The target is the LexA repressor, which controls the bacterial SOS response to DNA damage. The binder, an antibody Fv, sits on a patch of strands and loops in the target's C-terminal portion.

Target sequence: MSKTSESKQMAVLRFIYERVNEKGYPPTVREIGEAVDLSSTSTVHGHISRLEKKGYIQKDPTKPRAIEVTPAGFEALGVETTPHQIPVLGTVTAGQPILAVQEATDYFPIPKELESFGGDLFMLTIRGESMINIGIMNGDQVIVRRQSSADNGDIIIAMTDENEATCKRFFKEADHYRLQPENDTMAPIILNNVSVLGKVVGLYRDMLFQ

Starting design: VH: QVQLQESGPGLVKPSETLSLTCTVSGFSIKGGFWHWVRQAPGKGLEWLGVIGGDEIPNYNTPFTSRLTISVDTSKNQFSLKLSSVTAADTAVYYCARVQAFYFSHWGQGTLVTVSS VL: EIVLTQSPDFQSVTPKEKVTITCRASQSDGRLLHWYQQKPDQSPKLLIKHASTLQSGIPSRFSGSGSGTDFTLTINSLEAEDAATYYCQQSGLLTSTFGQGTKLEIK

Co-folded model of the target and the binder:
């Protein structure tokens, strides 16, 4: 009983984290119940109360339904948020071995909206024009969340079978992976396997000298 | 809350395959980067390789011909197989998670002895 | 590939002394250099992350500094419990590297 209750409790915490991260505001009690398969609102409130007692979440009594995950809550979920700066790891260029993309040369301040991703962010400079249809230009810097999987339609950084990094839109299809350029003049890359290095979650372009 | 635990035989004969499993609890293996590190008696830490939720491993260069790292997402486990072992492969083997470019979680380690 | 070289390999120290351990990276890794303590028969324990950030629960006598290629771990007033082997470490996106280790013993 207590192990099952703690599993549901952590599922509630994870859903709160994910919803705030996705939408910028917490889920309702009803939404939590649906997500973690609990039909009783009193049971959901019980989990919320225990999470608050453990210090994993906190409420703002001045705002309706304003629930925040605390630093202890992030730690319980395995989310690292300690760094306030993002390492700049180099340049994504066609033909460049991925191992050349591991030298940290500079740091970029973490945008407030991305702090909940923790220390799993890095920044790369884009070379080339494979993503111009969505506004990513040669010389732009992308903020990437380190993750080893992707959803269809995500813009990712991937390693090819030839150990080269590339920035493309990701599609898992019936018997292969398709890495899709956002450029009408460029063909997709069809691969049997794709090593996902991360998902692009931000774009920075310095326009101070234009 | 995230915990890692190695399991497998503690004794392996020369020329055979060393096989270990790491069970991950408190976190989905699909979402992380999972590593094997070993340490021979009296020696330093040696990184072996990594695997992510994409199930594509990357190995330290000296081990590319002998090492296989794999994932079983249904059991939330990842595994190591090292073929053609010799006494030089006697070590404590650790599974670990890297987060924010550092090893955030370690297993307890398991000693594997290669001996006749 | 980044190679990490620690100095010294071994040091015998007196309690209450200041101890300095260095790590040199073969290529600049910014502040992506981390320090671990390992006692016999135990897993490594994170002390310092990102060159200078003290891990939660680690005594304040431990500190780290440096950036680029030269990094230092300092123990400002050595305690008997600090006898251990210390490692620096760096990870790339798909790789990881450890220094060779520095063993500290109490005189």
């Amino acid at each position: 009983m207590s192990k099952t209750s703690e599993s549901k409790q952590m599922a509630v915490l994870r859903f709160i984290y994910e919803r705030v991260n996705e939408k910028g505001y917490p889920p309702t009690v009803r939404e939590i119940g649906e997500a973690v398969d609990l039909s009783s609102t009193s049971t959901v409130h019980g989990h919320i109360s225990r999470l608050e007692k453990k210090g994993y979440i906190q409420k703002d009594p001045t705002k309706p339904r304003a629930i925040e995950v605390t630093p202890a809550g992030f730690e319980a979920l395995g989310v690292e948020t300690t760094p306030h700066q993002i390492p700049v790891l180099g340049t994504v260029t066609a033909g460049q071995p991925i191992l050349a993309v591991q030298e940290a040369t500079d740091y970029f301040p973490i945008p407030k909206e991305l702090e909940s991703f923790g220390g799993d962010l890095f920044m790369l400079t884009i070379r080339g024009e494979s993503m111009i249809n969505i506004g990513i230009m040669n010389g732009d810097q992308v903020i990437v969340r380190r993750q080893s999987s992707a959803d269809n339609g995500d813009i990712i950084i991937a390693m090819t079978d030839e150990n080269e990094a590339t920035c493309k839109r990701f599609f898992k299809e019936a018997d292969h992976y398709r890495l899709q350029p956002e450029n009408d003049t460029m063909a997709p890359i069809i691969l049997n396997n794709v090593s996902v290095l991360g998902k692009v979650v931000g774009l920075y372009r310095d326009m101070l000298f234009q | 809350q995230v915990q890692l635990q190695e399991s497998g035989p503690g004794l392996v004969k020369p020329s055979e395959t060393l096989s270990l499993t790491c069970t991950v609890s408190g976190f989905s293996i699909k979402g992380g980067f999972w590593h094997w590190v070993r340490q021979a008696p009296g020696k330093g830490l040696e990184w072996l390789g990594v695997i992510g939720g994409d199930e594509i491993p990357n190995y330290n260069t000296p081990f590319t011909s002998r090492l296989t790292i794999s994932v079983d997402t249904s059991k939330n486990q990842f595994s190591l197989k090292l073929s053609s072992v010799t006494a030089a492969d006697t070590a404590v083997y650790y599974c670990a998670r890297v987060q924010a470019f550092y090893f955030s979680h370690w297993g307890q380690g398991t000693l594997v002895t290669v001996s006749s | 590939e980044i190679v990490l070289t620690q100095s010294p390999d071994f040091q015998s120290v007196t309690p209450k002394e200041k101890v300095t351990i260095t790590c040199r990276a073969s290529q600049s890794d910014g502040r992506l250099l981390h320090w671990y303590q390992q006692k016999p028969d135990q897993s490594p324990k994170l002390l310092i992350k990102h060159a200078s950030t003290l891990q939660s629960g680690i005594p304040s006598r431990f500190s780290g500094s440096g950036s680029g290629t030269d990094f230092t771990l300092t123990i400002n007033s050595l305690e008997a419990e600090d006898a251990a082997t210390y490692y620096c470490q760096q990870s790339g996106l798909l790789t990881s590297t450890f220094g060779q280790g520095t063993k500290l013993e109490i005189k």

Numbering is sequential along each chain. Binder residues carry a VH or VL label, and all others belong to LexA. All structures and binding changes here are computed predictions, not measurements. Each variant is built on and compared with the template, the best design so far.

## VH 100 and VL 90

This variant has threonine in place of VH Ala100 and histidine in place of VL Gln90. The alanine rests against Gly119 and hydrogen-bonds through its backbone to Asp120, while the glutamine grazes Gln102.

It is a poorer predicted binder and is set aside. Its placement is uncertain, so contacts cannot show which swap is responsible.

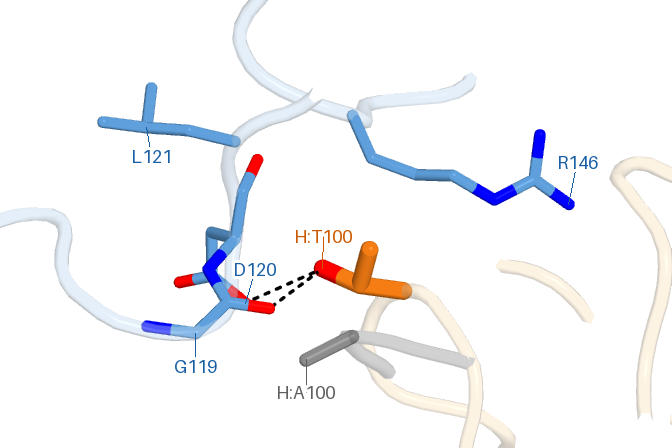
Threonine (orange) in place of VH Ala100 (gray), with target residues Gly119, Asp120 and Arg146 in blue. Dashes in these pictures mark polar contacts in a single prediction; the text goes by what most predictions agree on, which may be fewer bonds.

## VH 53

Glutamate goes in place of VH Gly53, a CDR-H2 residue whose backbone hydrogen-bonds to Ser148.

The modelled interaction gets much weaker, and the template stays. No reliable pose emerges; the loop may struggle to accommodate a charged side chain in this particular sequence.

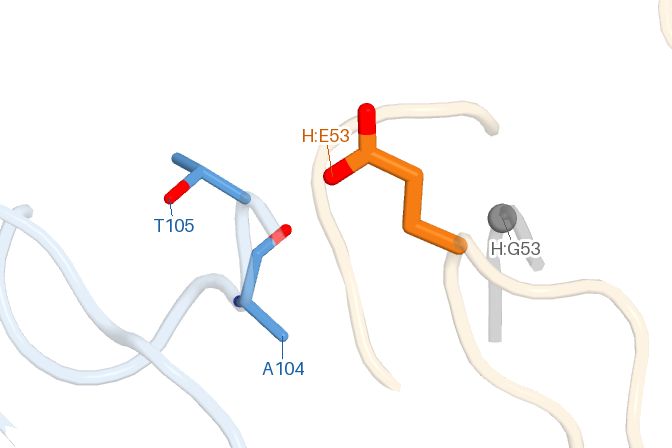
Glutamate in place of VH Gly53, shown with target Ala104 and Thr105.

## VH 56 and VL 95

The swaps are arginine in place of VH Ile56, which lies against Asn193 and Ser195, and glycine in place of VL Thr95, which hydrogen-bonds to Gln102.

The pair is computed to be unfavorable and is dropped. Without a dependable structure, the added charge and the lost hydroxyl are only possible causes.

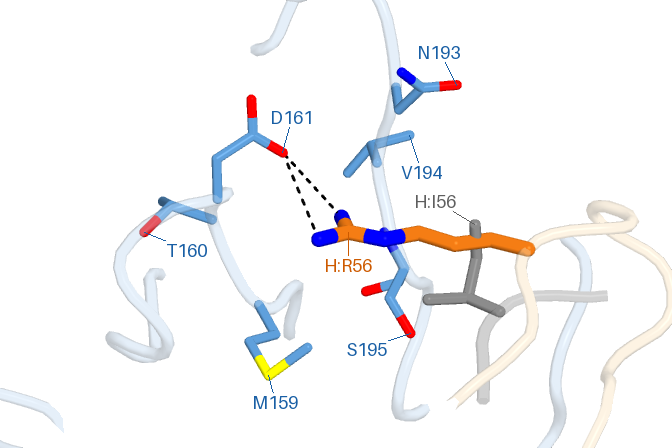
Arginine in place of VH Ile56, with target Asp161, Asn193 and Ser195.

## VH 32

In CDR-H1, glutamate goes in place of VH Gly32, another backbone partner of Ser148.

This is a far better predicted binder and becomes the template. The glutamate keeps the backbone bond, while new backbone hydrogen bonds join VH Gly31 to Ser148 and VL Leu93 to Gln102. The acidic group has no evident partner, so the benefit may be indirect, perhaps a loop shape better matched to Ser148.

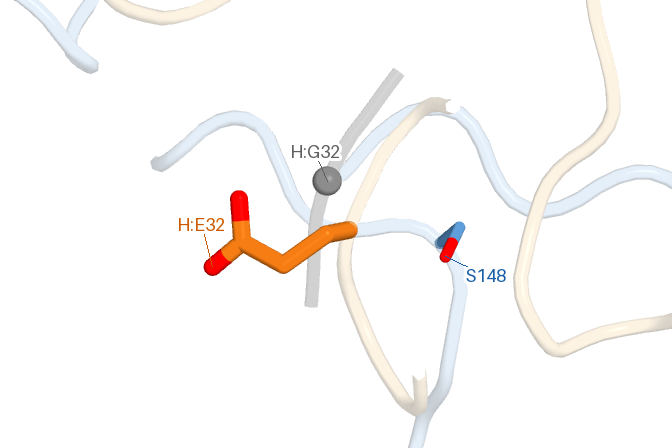
Glutamate in place of VH Gly32, with target Ser148.

## VH 101

Here glutamate stands in place of VH Phe101, the CDR-H3 ring that leans on Phe122 and Arg146.

The swap is computed to be strongly unfavorable, so phenylalanine stays. The complex is poorly defined, but a carboxylate is probably a poor substitute for a broad ring that can pack against both aromatic and arginine side chains.

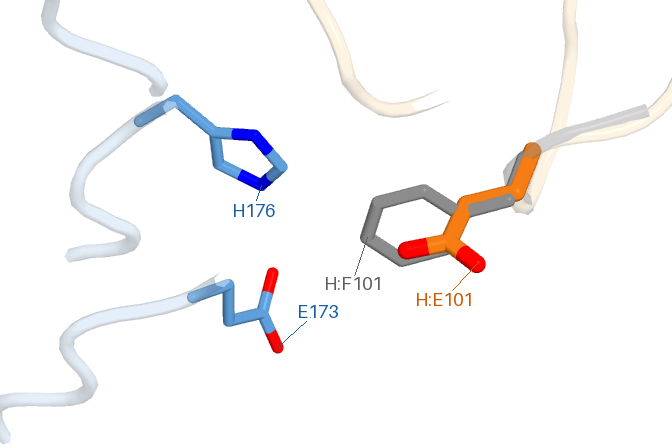
Glutamate in place of VH Phe101, shown with target Glu173 and His176.

## VH 54 and VH 100

This variant carries phenylalanine in place of VH Asp54 and glycine in place of VH Ala100. The aspartate touches Ser195 and hydrogen-bonds to the backbones of Ser148 and Val196; the alanine meets Gly119 and Asp120.

Predicted binding is essentially unchanged, and neither swap is kept. The new ring contacts a patch including Phe170, Tyr177, Val194 and Val196, while the glycine backbone bonds to Asp120 and Arg146. The new contacts may roughly repay those lost.

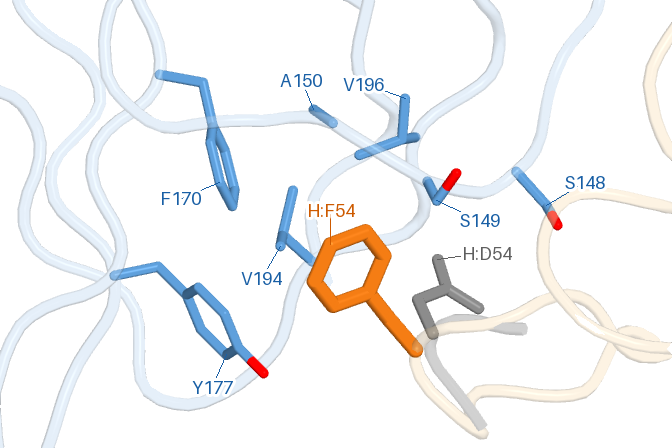
Phenylalanine in place of VH Asp54, with target Phe170, Tyr177, Val194 and Val196.

## VH 101 and VH 102

Glutamate in place of VH Phe101 now comes with phenylalanine in place of VH Tyr102. The first position packs against Phe122 and Arg146, and the second touches and hydrogen-bonds to Glu80.

The result is a far poorer predicted binder, with no settled pose, and is discarded. The glutamate alone causes a large drop, so any cost of losing the tyrosine hydroxyl is hidden.

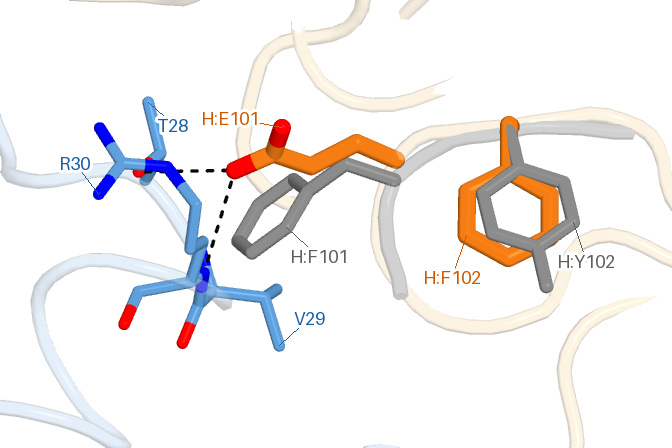
Glutamate in place of VH Phe101 and phenylalanine in place of VH Tyr102, shown with target Thr28, Val29 and Arg30.

## VL 31

Phenylalanine goes in place of VL Arg31. This CDR-L1 arginine hydrogen-bonds to Gln85 and lies along Tyr107, which its backbone also engages.

The modelled interaction gets weaker, and arginine is retained. The Fv shifts, the ring meets Leu89, and other VL contacts with Ala104 and Met159 disappear. Arginine's long, polar side chain likely helps keep this loop aligned.

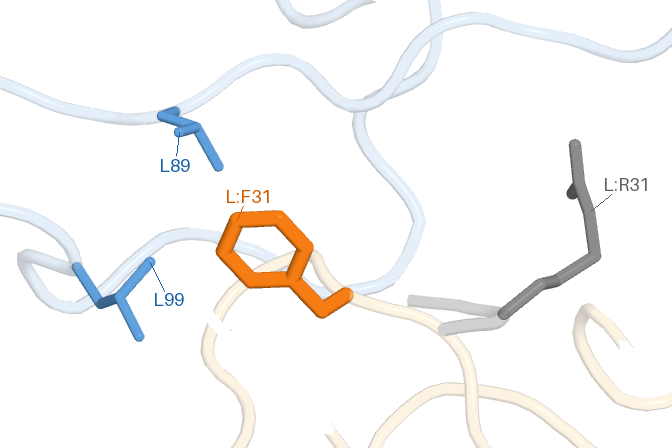
Phenylalanine in place of VL Arg31, with target Leu89 and Leu99.

## VH 53 revisited

Glutamate again goes in place of VH Gly53, whose backbone bonds to Ser148, this time in a template carrying VH Glu32.

The swap is computed to be about neutral and is not adopted. Glutamate keeps that bond and packs against Ser148, but backbone bonds from VH Asp54 to Ser148 and VL Leu93 to Gln102 are lost. The earlier penalty therefore seems to depend on the residue at VH 32.

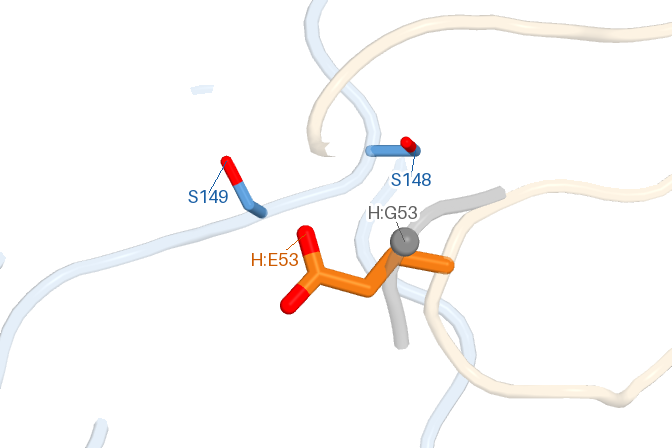
Glutamate in place of VH Gly53, with target Ser148 and Ser149.

## VH 32 and VL 92

The swaps are histidine in place of VH Glu32, a backbone partner of Ser148, and alanine in place of VL Gly92, which only brushes Gln102 and Arg146.

The modelled interaction gets far weaker, so both are dropped. Histidine retains the backbone bond and alanine presses on Gln102, but the Fv moves, losing hydrogen bonds elsewhere to Ser148, Gln85 and Gln102. Either side chain could drive that movement.

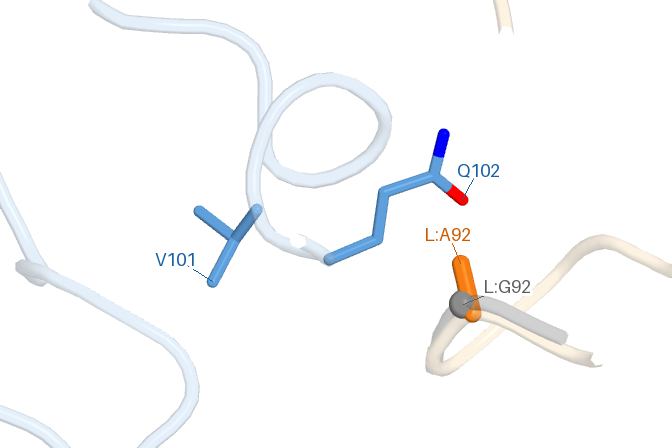
Alanine in place of VL Gly92, with target Val101 and Gln102.

## VH 26 and VL 30

This variant has glutamine in place of VH Gly26, which skims Arg14, and valine in place of VL Gly30, which pairs backbone to backbone with Ala104.

It is a poorer predicted binder, leaving the template unchanged. Glutamine finds no lasting partner, valine scarcely reaches Ala104, and VL hydrogen bonds to Gln85 and Gln102 vanish. Branched valine may distort CDR-L1, though its effect is not isolated.

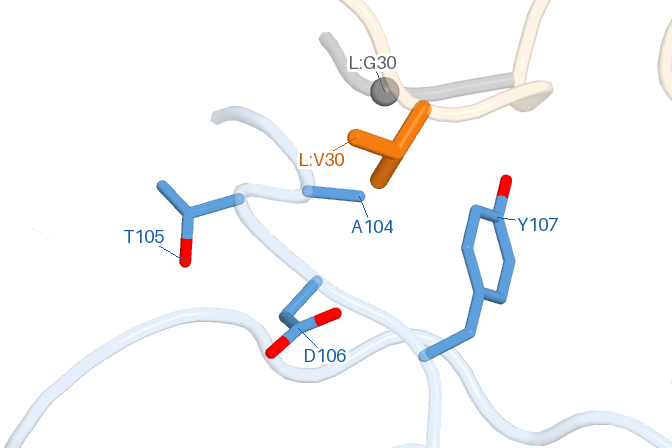
Valine in place of VL Gly30, with target Ala104 and Tyr107.

## VH 31 and VL 93

Arginine goes in place of VH Gly31, whose backbone bonds to Ser148, and phenylalanine in place of VL Leu93. The leucine nestles among Leu89, Gln102 and Phe122, with backbone bonds to Gln102 and Arg146.

Together they are computed to be highly unfavorable and are not kept. No trustworthy pose results, though added bulk at either closely engaged position could cause crowding.

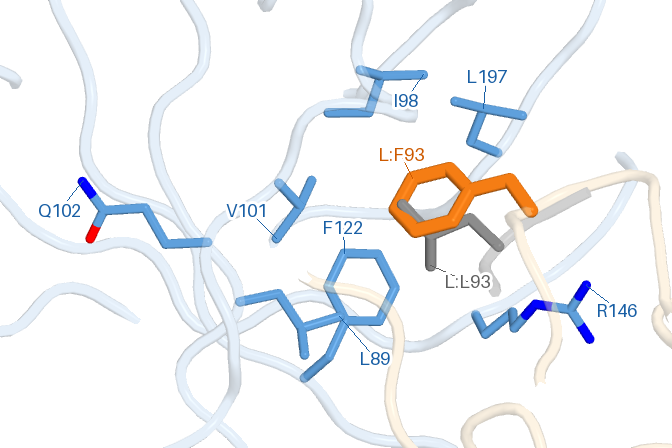
Phenylalanine in place of VL Leu93, with target Leu89, Gln102, Phe122 and Arg146.

## VH 55 and VH 101

The swaps are valine in place of VH Glu55, which has no consistent target contact, and tryptophan in place of VH Phe101, which rests on Phe122 and Arg146.

The modelled interaction gets stronger, and both enter the template. Valine contacts Val194 and Ser195. Tryptophan keeps the old ring's partners, reaches Leu89 and hydrogen-bonds to the Gly119 backbone, as its larger ring and NH group allow. These gains apparently outweigh losses elsewhere, including the VH Asp54 bond to Ser148, but neither swap can be credited alone.

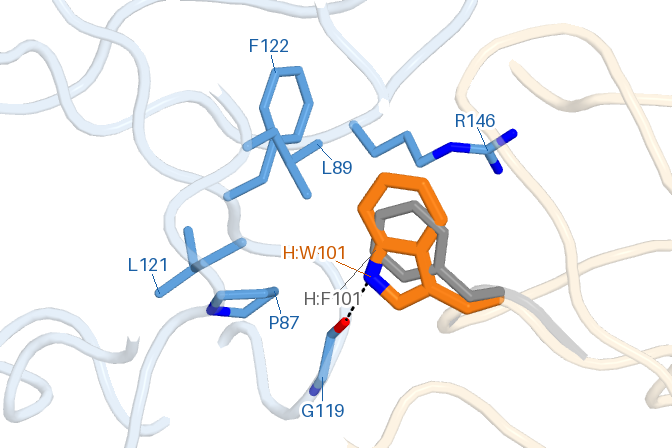
Tryptophan in place of VH Phe101, with target Leu89, Gly119, Phe122 and Arg146.

## VH 53 and VL 93

Glutamate in place of VH Gly53, now only grazing Ser148, is combined with isoleucine in place of VL Leu93, now packed against Leu89, Ile98 and Phe122.

A better predicted binder results and takes over as the template. Glutamate hydrogen-bonds to Ser149 and, through its backbone, to Ser148, while VH Asp54 regains its Ser148 bond and reaches Ser149 and Lys172. Isoleucine trades Ile98 for packing against Gln102 and Leu197, preserving the backbone bonds to Gln102 and Arg146. A closer fit in either loop could explain the gain.

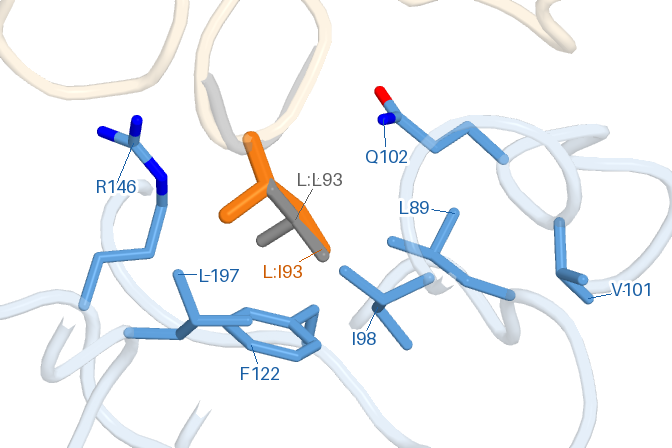
Isoleucine in place of VL Leu93, with target Leu89, Gln102, Phe122 and Leu197.

## VH 33 and VH 98

This variant carries glutamate in place of VH Phe33, which covers Arg146, Gln147 and Ser148, and threonine in place of VH Val98, which lightly touches Arg146.

The modelled interaction gets much weaker, and the template holds. The binding geometry is unresolved; loss of the ring's broad surface is the likelier cause, although the swaps are not separated.

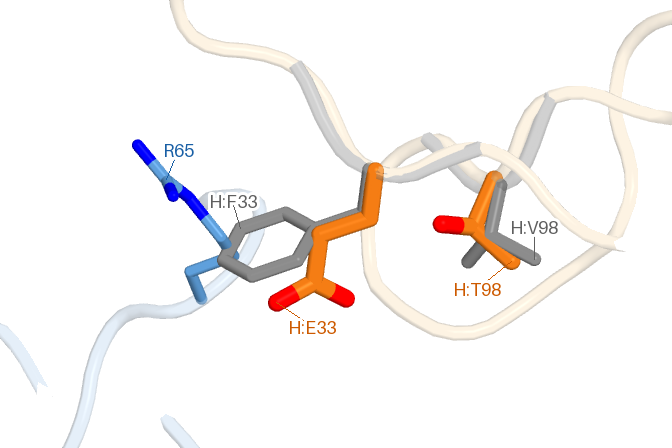
Glutamate in place of VH Phe33 and threonine in place of VH Val98, shown with target Arg65.

## VL 28 and VL 94

Aspartate goes in place of VL Ser28, which skirts Gln102 through Thr105, and glycine in place of VL Leu94, which sits against Leu197.

The combination is computed to be very unfavorable and is left behind. The Fv cannot be placed with confidence. Glycine removes hydrophobic surface and aspartate might repel Glu103, so either could contribute.

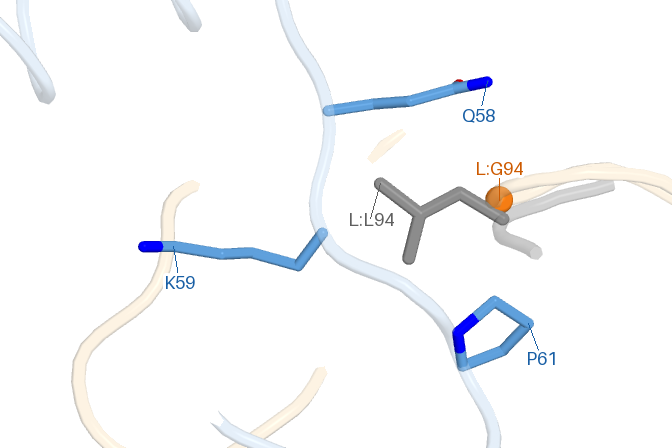
Glycine in place of VL Leu94, shown with target Gln58, Lys59 and Pro61.

## VH 101 revisited

Leucine stands in place of VH Trp101, which contacts Leu89, Phe122 and Arg146 and bonds to the Gly119 backbone.

This variant is a poorer predicted binder, so tryptophan remains. Of those partners, leucine keeps only Arg146, although VH Tyr102 gains packing against Glu80 and VL Ser56 a hydrogen bond to Glu75. Hydrophobicity alone seems insufficient without a broad ring.

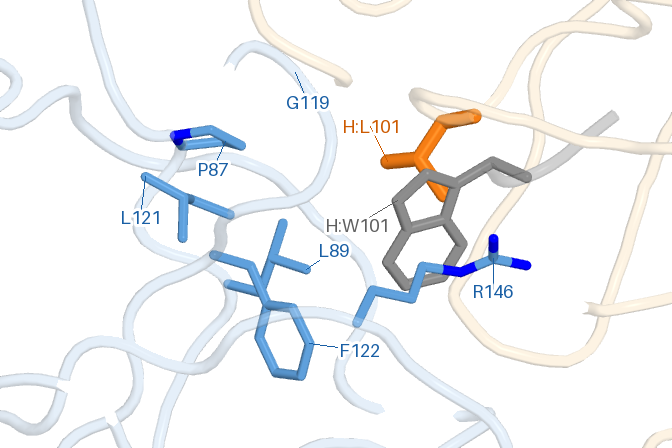
Leucine in place of VH Trp101, with target Leu89, Gly119, Phe122 and Arg146.

## Overall design and target preferences

The best design carries VH Glu32, VH Glu53, VH Val55, VH Trp101 and VL Ile93. It is a far better predicted binder than the start, with a confidently modelled interface.

Final design: VH: QVQLQESGPGLVKPSETLSLTCTVSGFSIKGEFWHWVRQAPGKGLEWLGVIGEDVIPNYNTPFTSRLTISVDTSKNQFSLKLSSVTAADTAVYYCARVQAWYFSHWGQGTLVTVSS VL: EIVLTQSPDFQSVTPKEKVTITCRASQSDGRLLHWYQQKPDQSPKLLIKHASTLQSGIPSRFSGSGSGTDFTLTINSLEAEDAATYYCQQSGILTSTFGQGTKLEIK

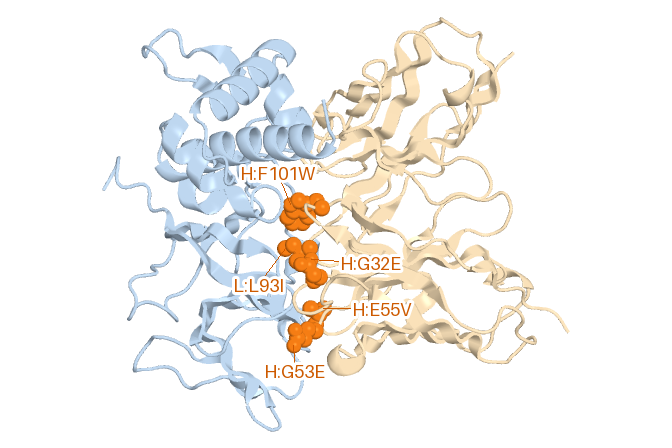
The whole complex, with LexA pale blue, the binder pale orange and side chains that differ from the start as orange spheres.

Around Leu89, Phe122, Arg146 and Leu197, the predictions favor a large aromatic at VH 101 and a branched aliphatic at VL 93. Paired swaps also suggest keeping the ring of VH Phe33 and the hydrophobic side chain of VL Leu94.

Around Ser148, they favor backbone hydrogen bonds from CDR-H1 and CDR-H2, with glutamate at VH 32 the clearest single gain. Valine at VH 55 and glutamate at VH 53 belong to favorable pairs, though the latter depends on the surrounding sequence. Near Gln85, Ala104 and Tyr107, they favor arginine at VL 31 and probably glycine at VL 30.

The predictions argue against an acid or a smaller aliphatic at VH 101, phenylalanine at VL 31 and, less certainly, added bulk at VH Gly31 or VL Gly92.